The target is a transporter from Flavobacteriaceae, possibly a single domain of it.

Target sequence: MKRDITDAKDNFENRLKVFQLREQNVITATNNYNGSNERYKLGQITSVKLRQAQLNLLNAKTSKNLAKYNAKLAESQLLQLIGQLLHT

Starting antibody Fv, numbered sequentially along each chain: VH: QVQLVQSGAEVKKPGASVKLSCKASGYTLASPRIHWVRQAPGQSLEWLGWISTLNDFTQYSQKFQDRVTITRDTSARTSYMELSSLRSGDTAVYFCARDGWFFLKGYFGYWGKGTLVTVSS VL: DIQMTQSPDSLAVSLGERATINCKSSQSLLDEGDEDDYLAWYQQKPGQPPKVLIYWASTRASGVPDRFSASGSGTDFTLTISSLQAADVAVYYCHQSLLGRWTFGQGTKVEIK

All structures here, and all gains, losses and neutral effects, are computed rather than measured.

The first design, VH Leu54→Gly + VL Asp34→Leu + VL Tyr38→Glu, leaves predicted binding about the same. Glycine in CDR-H2 gives up the leucine's packing against target Glu13, Leu16 and Lys17. In CDR-L1, VL Leu34 trades salt bridges to target Lys68 and Lys72 for packing against Tyr69 and Lys72, while VL Glu38 replaces a hydrogen bond to Lys68 with a salt bridge. The pose shifts, and the effects may offset one another. The starting Fv remains the parent sequence.

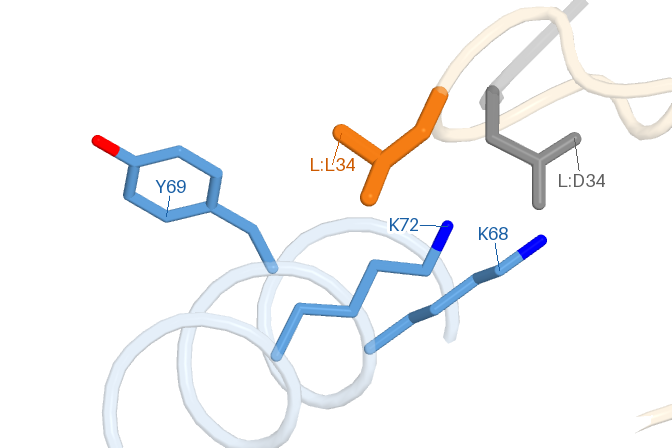
VL Asp34→Leu is shown with target Lys68, Tyr69 and Lys72, with the old side chain gray, the new one orange and target residues blue. Only one of the repeated predictions is pictured each time, with dashes for its possible hydrogen bonds; the discussion ignores those that don't recur across predictions.

VH Phe103→Pro is predicted to boost binding. This CDR-H3 position exchanges a backbone hydrogen bond to target Glu75 for nonpolar contact with Phe12 and Leu16. The compact ring may suit that hydrophobic patch and stiffen the loop. Elsewhere, VH Ser52 moves its hydrogen bond from target Gln20 to Gln24, which VH Asn55 also engages. This design becomes the parent sequence.

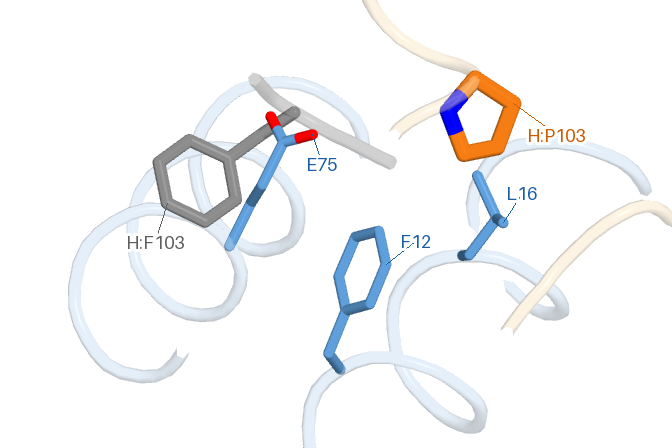
VH Phe103→Pro is shown with target Phe12, Leu16 and Glu75, the old binder overlaid on the new pose.

VH Phe108→Leu gives a predicted gain and is carried forward. Neither side chain at this CDR-H3 position stays in contact with the target, so the contacts do not explain the result.

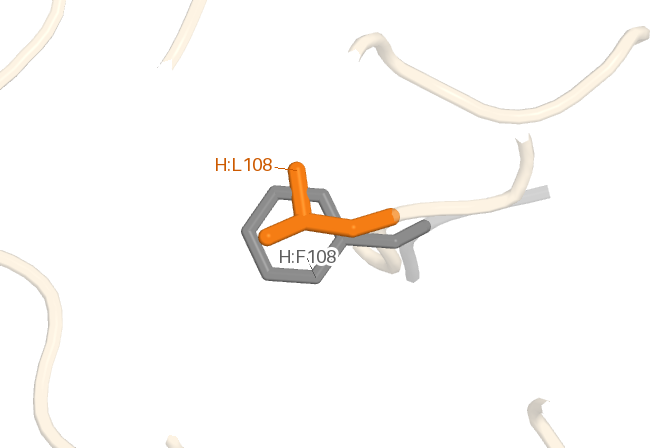
VH Phe108→Leu is shown, with no target residue close enough to draw.

With VH Trp101→Phe + VL Tyr38→Glu + VL Gly100→Lys, predicted binding is essentially unchanged. VL Lys100 in CDR-L3 forms a salt bridge to target Glu23, where glycine only grazes Ile27. VL Glu38 swaps hydrogen bonds to target Lys68 and Lys72 for a salt bridge to Lys68, and VH position 101 has no lasting contact either way. The new charge pairs may only repay the cost of shedding water, and the parent sequence is kept.

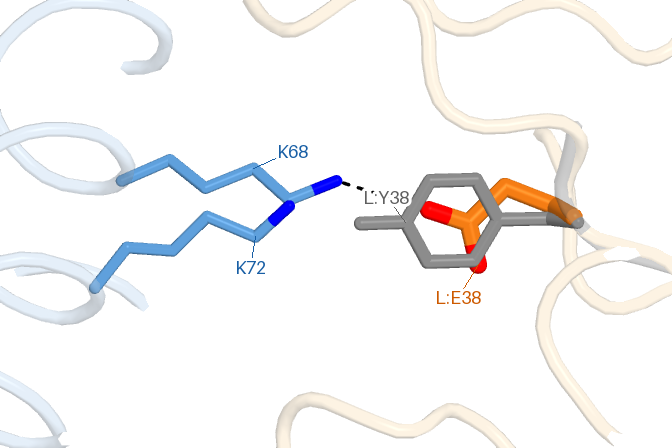
VL Tyr38→Glu appears beside target Lys68 and Lys72.

VL Asp36→Asn is predicted to be neutral and is not adopted. Removing this CDR-L1 charge reduces a salt bridge with target Lys72 to a glancing contact. The bridge may be dispensable, or new hydrogen bonds from VH Tyr27 to target Lys9 and Glu13 may compensate.

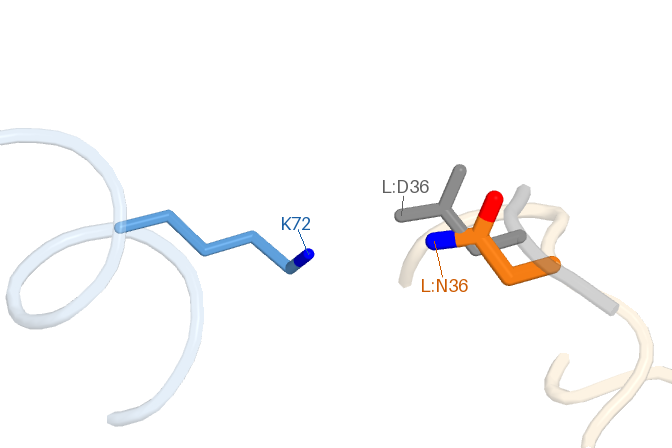
VL Asp36→Asn appears beside target Lys72.

VL Asp34→Thr makes little predicted difference, so the parent sequence stands. Threonine loses the salt bridges to target Lys68 and Lys72 but still packs against Lys68 and hydrogen-bonds to it. VL Asp36 picks up a bridge to that lysine, suggesting that the loop's acidic residues can cover for one another.

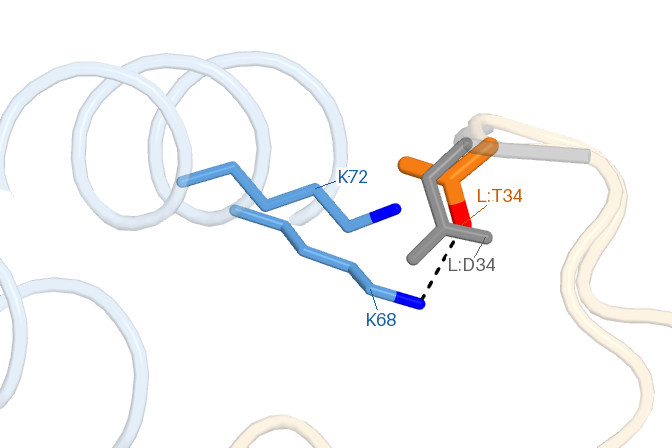
VL Asp34→Thr is shown with target Lys68 and Lys72.

For VL Tyr38→His, predicted binding stays level, and tyrosine is retained. Histidine preserves the hydrogen bond to target Lys68 but not the one to Lys72, which therefore seems to contribute little.

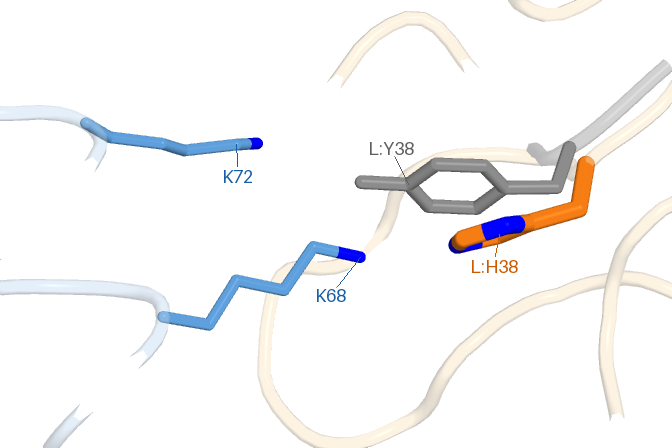
VL Tyr38→His is shown with target Lys68 and Lys72.

VH Leu54→Tyr + VH Pro103→Phe + VL Gly33→Ala is predicted to diminish binding and is set aside. VH Tyr54 keeps contact with target Lys17 and Gln20 but loses Leu21. VH Phe103 lies against target Leu16 and Phe19 instead of Phe12 and Leu16, and VL Ala33 meets target Asn65 more fully than glycine does. Undoing the favorable proline is a plausible cause, although this design does not isolate it.

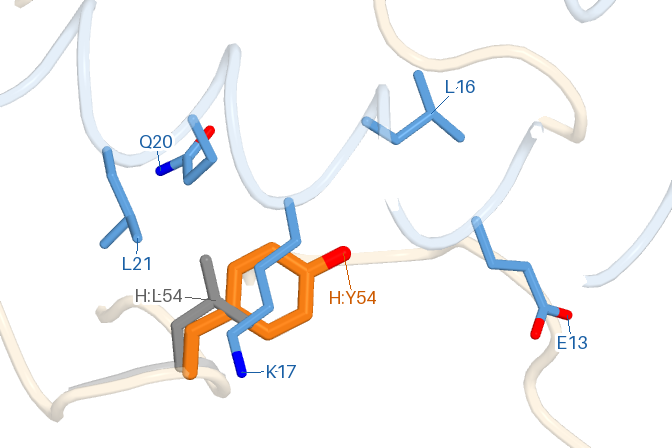
VH Leu54→Tyr is shown among target Glu13, Leu16, Lys17, Gln20 and Leu21.

VL Tyr38→Leu has no appreciable predicted effect and is not kept. Its side chain cannot hydrogen-bond to target Lys68 or Lys72 and merely brushes Lys68. VL Asp36 again gains a salt bridge to that lysine, possibly making up the difference.

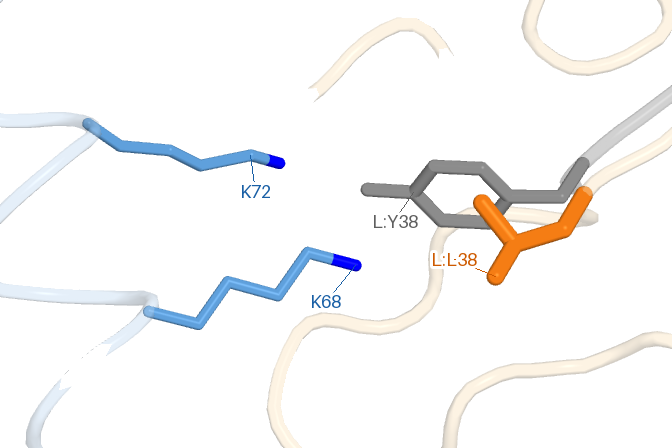
VL Tyr38→Leu appears beside target Lys68 and Lys72.

VH Phe57→Leu + VL Asp36→Lys + VL Arg101→Leu yields a predicted gain. In CDR-H2, VH Leu57 rests against target Gln20, Leu21 and Gln24, whereas phenylalanine contacts Gln24 and Ile27. In CDR-L3, VL Leu101 covers target Ile27, replacing an arginine that has no stable partner. VL Lys36 abandons the salt bridge to target Lys72, while VH Leu54 regains target Glu13 and Leu16, and VH Ser52 its bond to target Gln20. Matching aliphatic side chains to the nonpolar parts of this helix may outweigh the lost bridge, but no single substitution can be credited. All three enter the parent sequence.

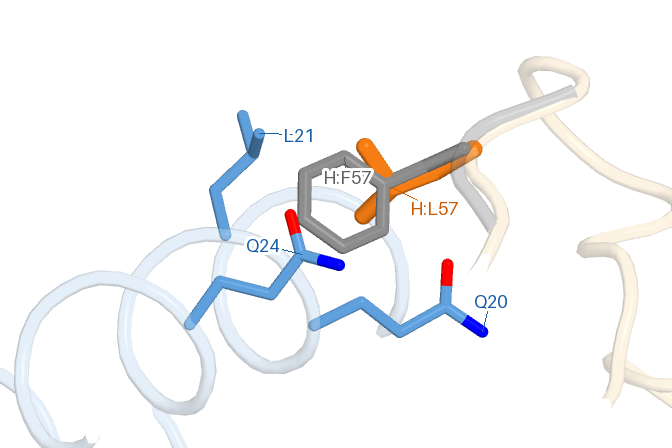
VH Phe57→Leu is shown with target Gln20, Leu21 and Gln24, the old binder overlaid on the new pose.

VH Leu54→Pro + VL Gly33→Tyr + VL Leu101→Tyr produces a large predicted loss and is discarded. Proline forfeits the packing against target Glu13, Leu16 and Lys17. VL Tyr33 presses against target Asn65, VL Tyr101 still reaches target Ile27, and VL Asp34 loses its bridge to target Lys72. Because glycine at VH 54 sheds the same packing in a neutral combination, loop strain from proline or the bulk of the tyrosines may also be involved.

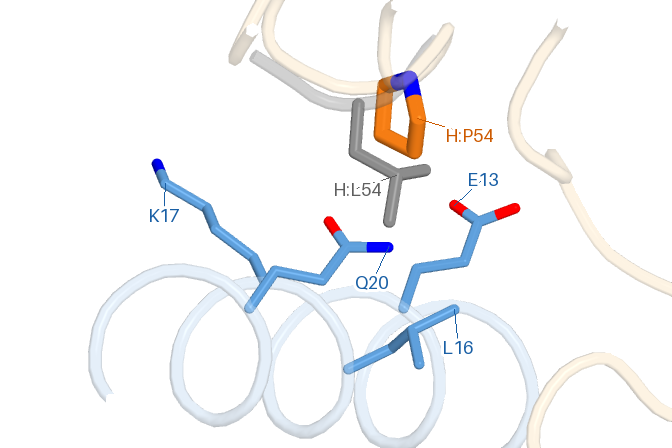
VH Leu54→Pro is shown among target Glu13, Leu16, Lys17 and Gln20.

VL Glu32→Asp leaves predicted binding where it is, and the parent sequence stays. Unlike glutamate, the shorter CDR-L1 side chain engages the target, through a salt bridge to Lys64 and a hydrogen bond to Asn65. Competition from water may limit what these polar contacts are worth.

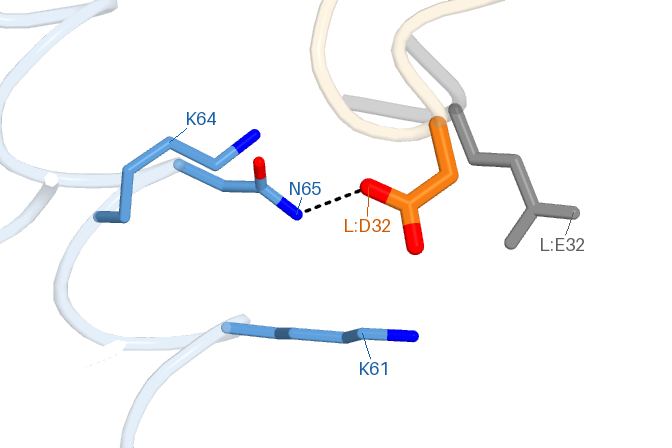
VL Glu32→Asp appears beside target Lys61, Lys64 and Asn65.

VH Leu57→Ser + VL Asp31→Thr + VL Gly33→Tyr is predicted to diminish binding sharply and is dropped. The complex cannot be modelled reliably, so its contacts are unknown. The substitutions remove the leucine lying against target Gln20, Leu21 and Gln24, delete the charge pairing with target Lys64 and Lys68, and add bulk beside target Asn65. Any of these could contribute.

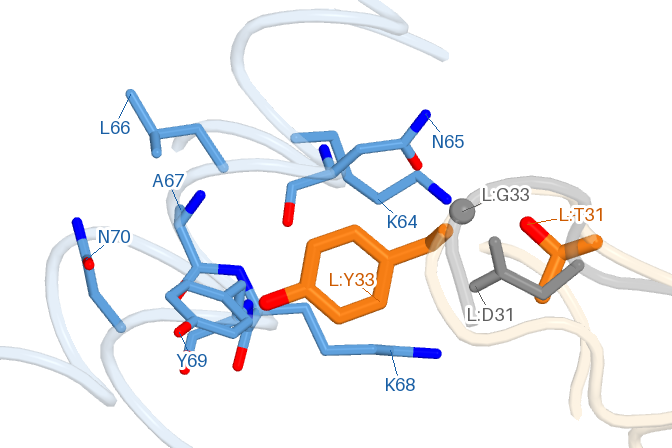
VL Gly33→Tyr and VL Asp31→Thr are shown with target Lys64 through Asn70, the variant overlaid on the parent's pose.

VH Asp99→Gly brings a predicted loss, so aspartate stays. Neither residue has a persistent target contact that would explain this. Aspartate may help hold CDR-H3 in shape, whereas glycine could loosen it.

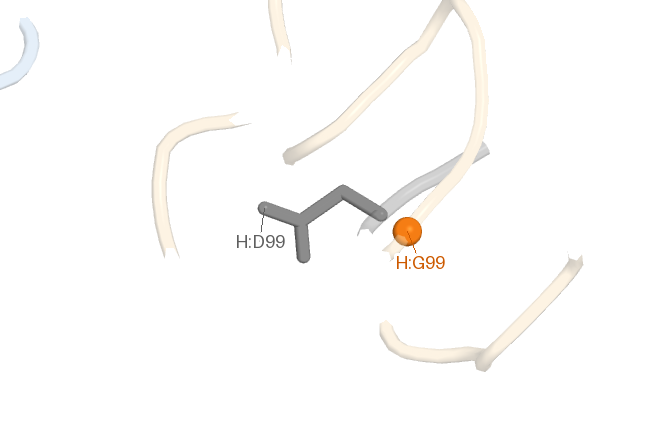
VH Asp99→Gly is shown, with no target residue near enough to include.

For VH Leu29→Phe + VH Arg33→Leu + VL Tyr38→Phe, the predicted loss is large, and the parent sequence is retained. VH Leu29 in CDR-H1 makes a backbone hydrogen bond to target Lys9 and nestles against Phe12, Leu78 and Leu79, whereas phenylalanine reaches only Leu78 and Ile82. VH Leu33 removes a positive charge near target Glu23, and VL Phe38 lacks the hydroxyl that bonds to target Lys68. Since leucine is tolerated at VL 38, the VH substitutions are the likelier causes.

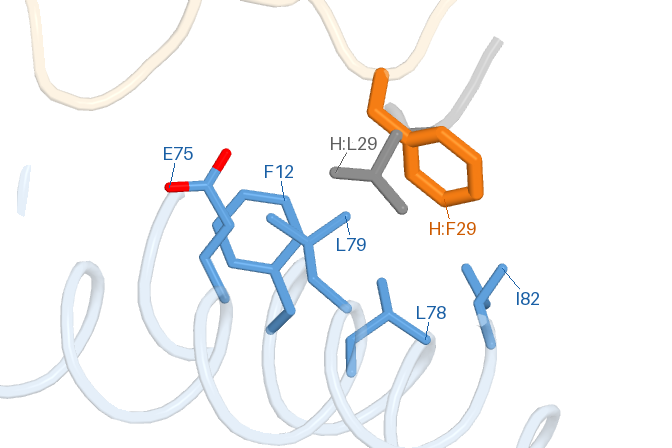
VH Leu29→Phe is shown among target Phe12, Glu75, Leu78, Leu79 and Ile82.

VH Thr28→Arg + VH Ser52→Tyr + VL Leu98→Asp is predicted to diminish binding greatly and is not adopted. No dependable binding arrangement emerges. In the parent sequence, VH Thr28 has no lasting target contact, VH Ser52 hydrogen-bonds to target Gln20, and VL Leu98 skims target Glu23. Tyrosine may crowd the glutamine and aspartate may repel the glutamate, but neither effect is isolated.

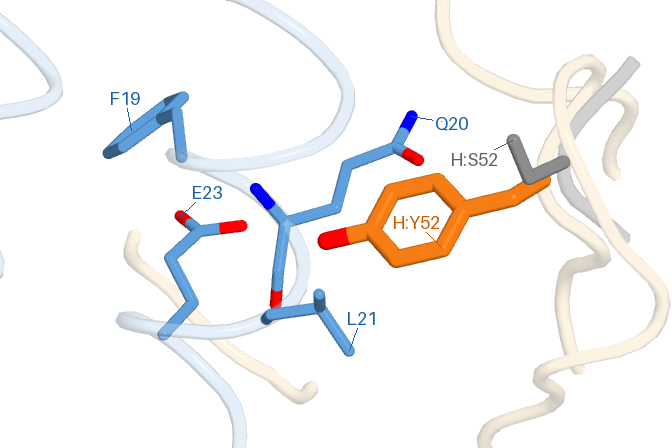
VH Ser52→Tyr is shown with target Phe19, Gln20, Leu21 and Glu23, the variant overlaid on the parent's pose.

VL Leu98→Phe is predicted to be neutral and is not carried forward. This CDR-L3 position loses only its marginal contact with target Glu23, consistent with a minor role at the interface.

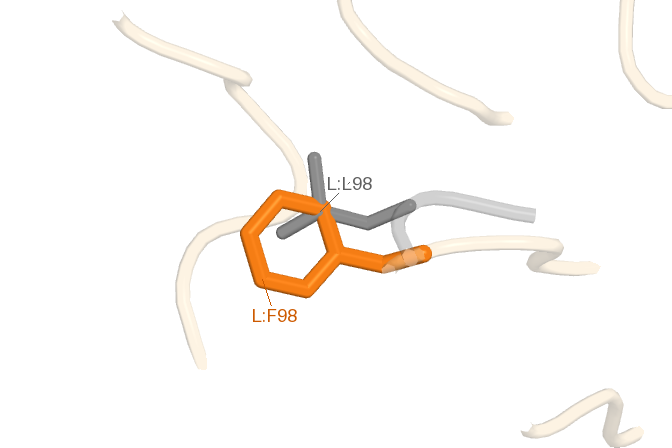
VL Leu98→Phe is shown, with no target residue close enough to draw.

The best design overall carries VH Phe57→Leu + VH Phe103→Pro + VH Phe108→Leu + VL Asp36→Lys + VL Arg101→Leu. It shows a large predicted gain over the starting Fv, and its interface is modelled with confidence.

Final sequence: VH: QVQLVQSGAEVKKPGASVKLSCKASGYTLASPRIHWVRQAPGQSLEWLGWISTLNDLTQYSQKFQDRVTITRDTSARTSYMELSSLRSGDTAVYFCARDGWFPLKGYLGYWGKGTLVTVSS VL: DIQMTQSPDSLAVSLGERATINCKSSQSLLDEGDEKDYLAWYQQKPGQPPKVLIYWASTRASGVPDRFSASGSGTDFTLTISSLQAADVAVYYCHQSLLGLWTFGQGTKVEIK

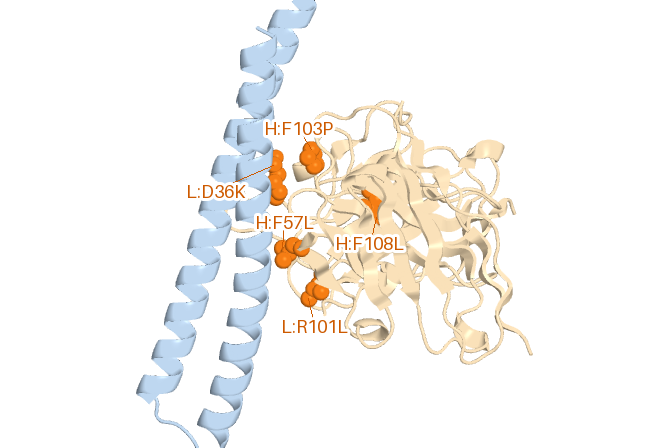
The whole final complex is shown with the target pale blue, the binder pale orange and side chains that differ from the start as orange spheres.

Against this helical target, the predictions favor mostly aliphatic packing supported by polar contacts. VH Leu29, Phe102, Pro103 and Leu104 cover the hydrophobic surface formed by target Phe12, Leu16, Phe19, Leu78 and Leu79. Leucines at VH 54, VH 57, VL 99 and VL 101 follow the target helix from Glu13 to Ile27, where the small VH Ser52 and the amide of VH Gln59 hydrogen-bond to target Gln20 and Gln24. Acidic VL Asp31 and Asp34 complement target Lys64, Lys68 and Lys72, although VL 34, 36 and 38 each tolerate replacement and extra salt bridges bring no clear predicted gain. Away from the target, CDR-H3 fares better with leucine than phenylalanine at VH 108, and with aspartate than glycine at VH 99. On evidence from combined substitutions only, the predictions also caution against larger side chains at VH 29, VH 52 and VL 33, proline or tyrosine at VH 54, serine at VH 57, aspartate at VL 98, and removing the charge of VH Arg33 or VL Asp31.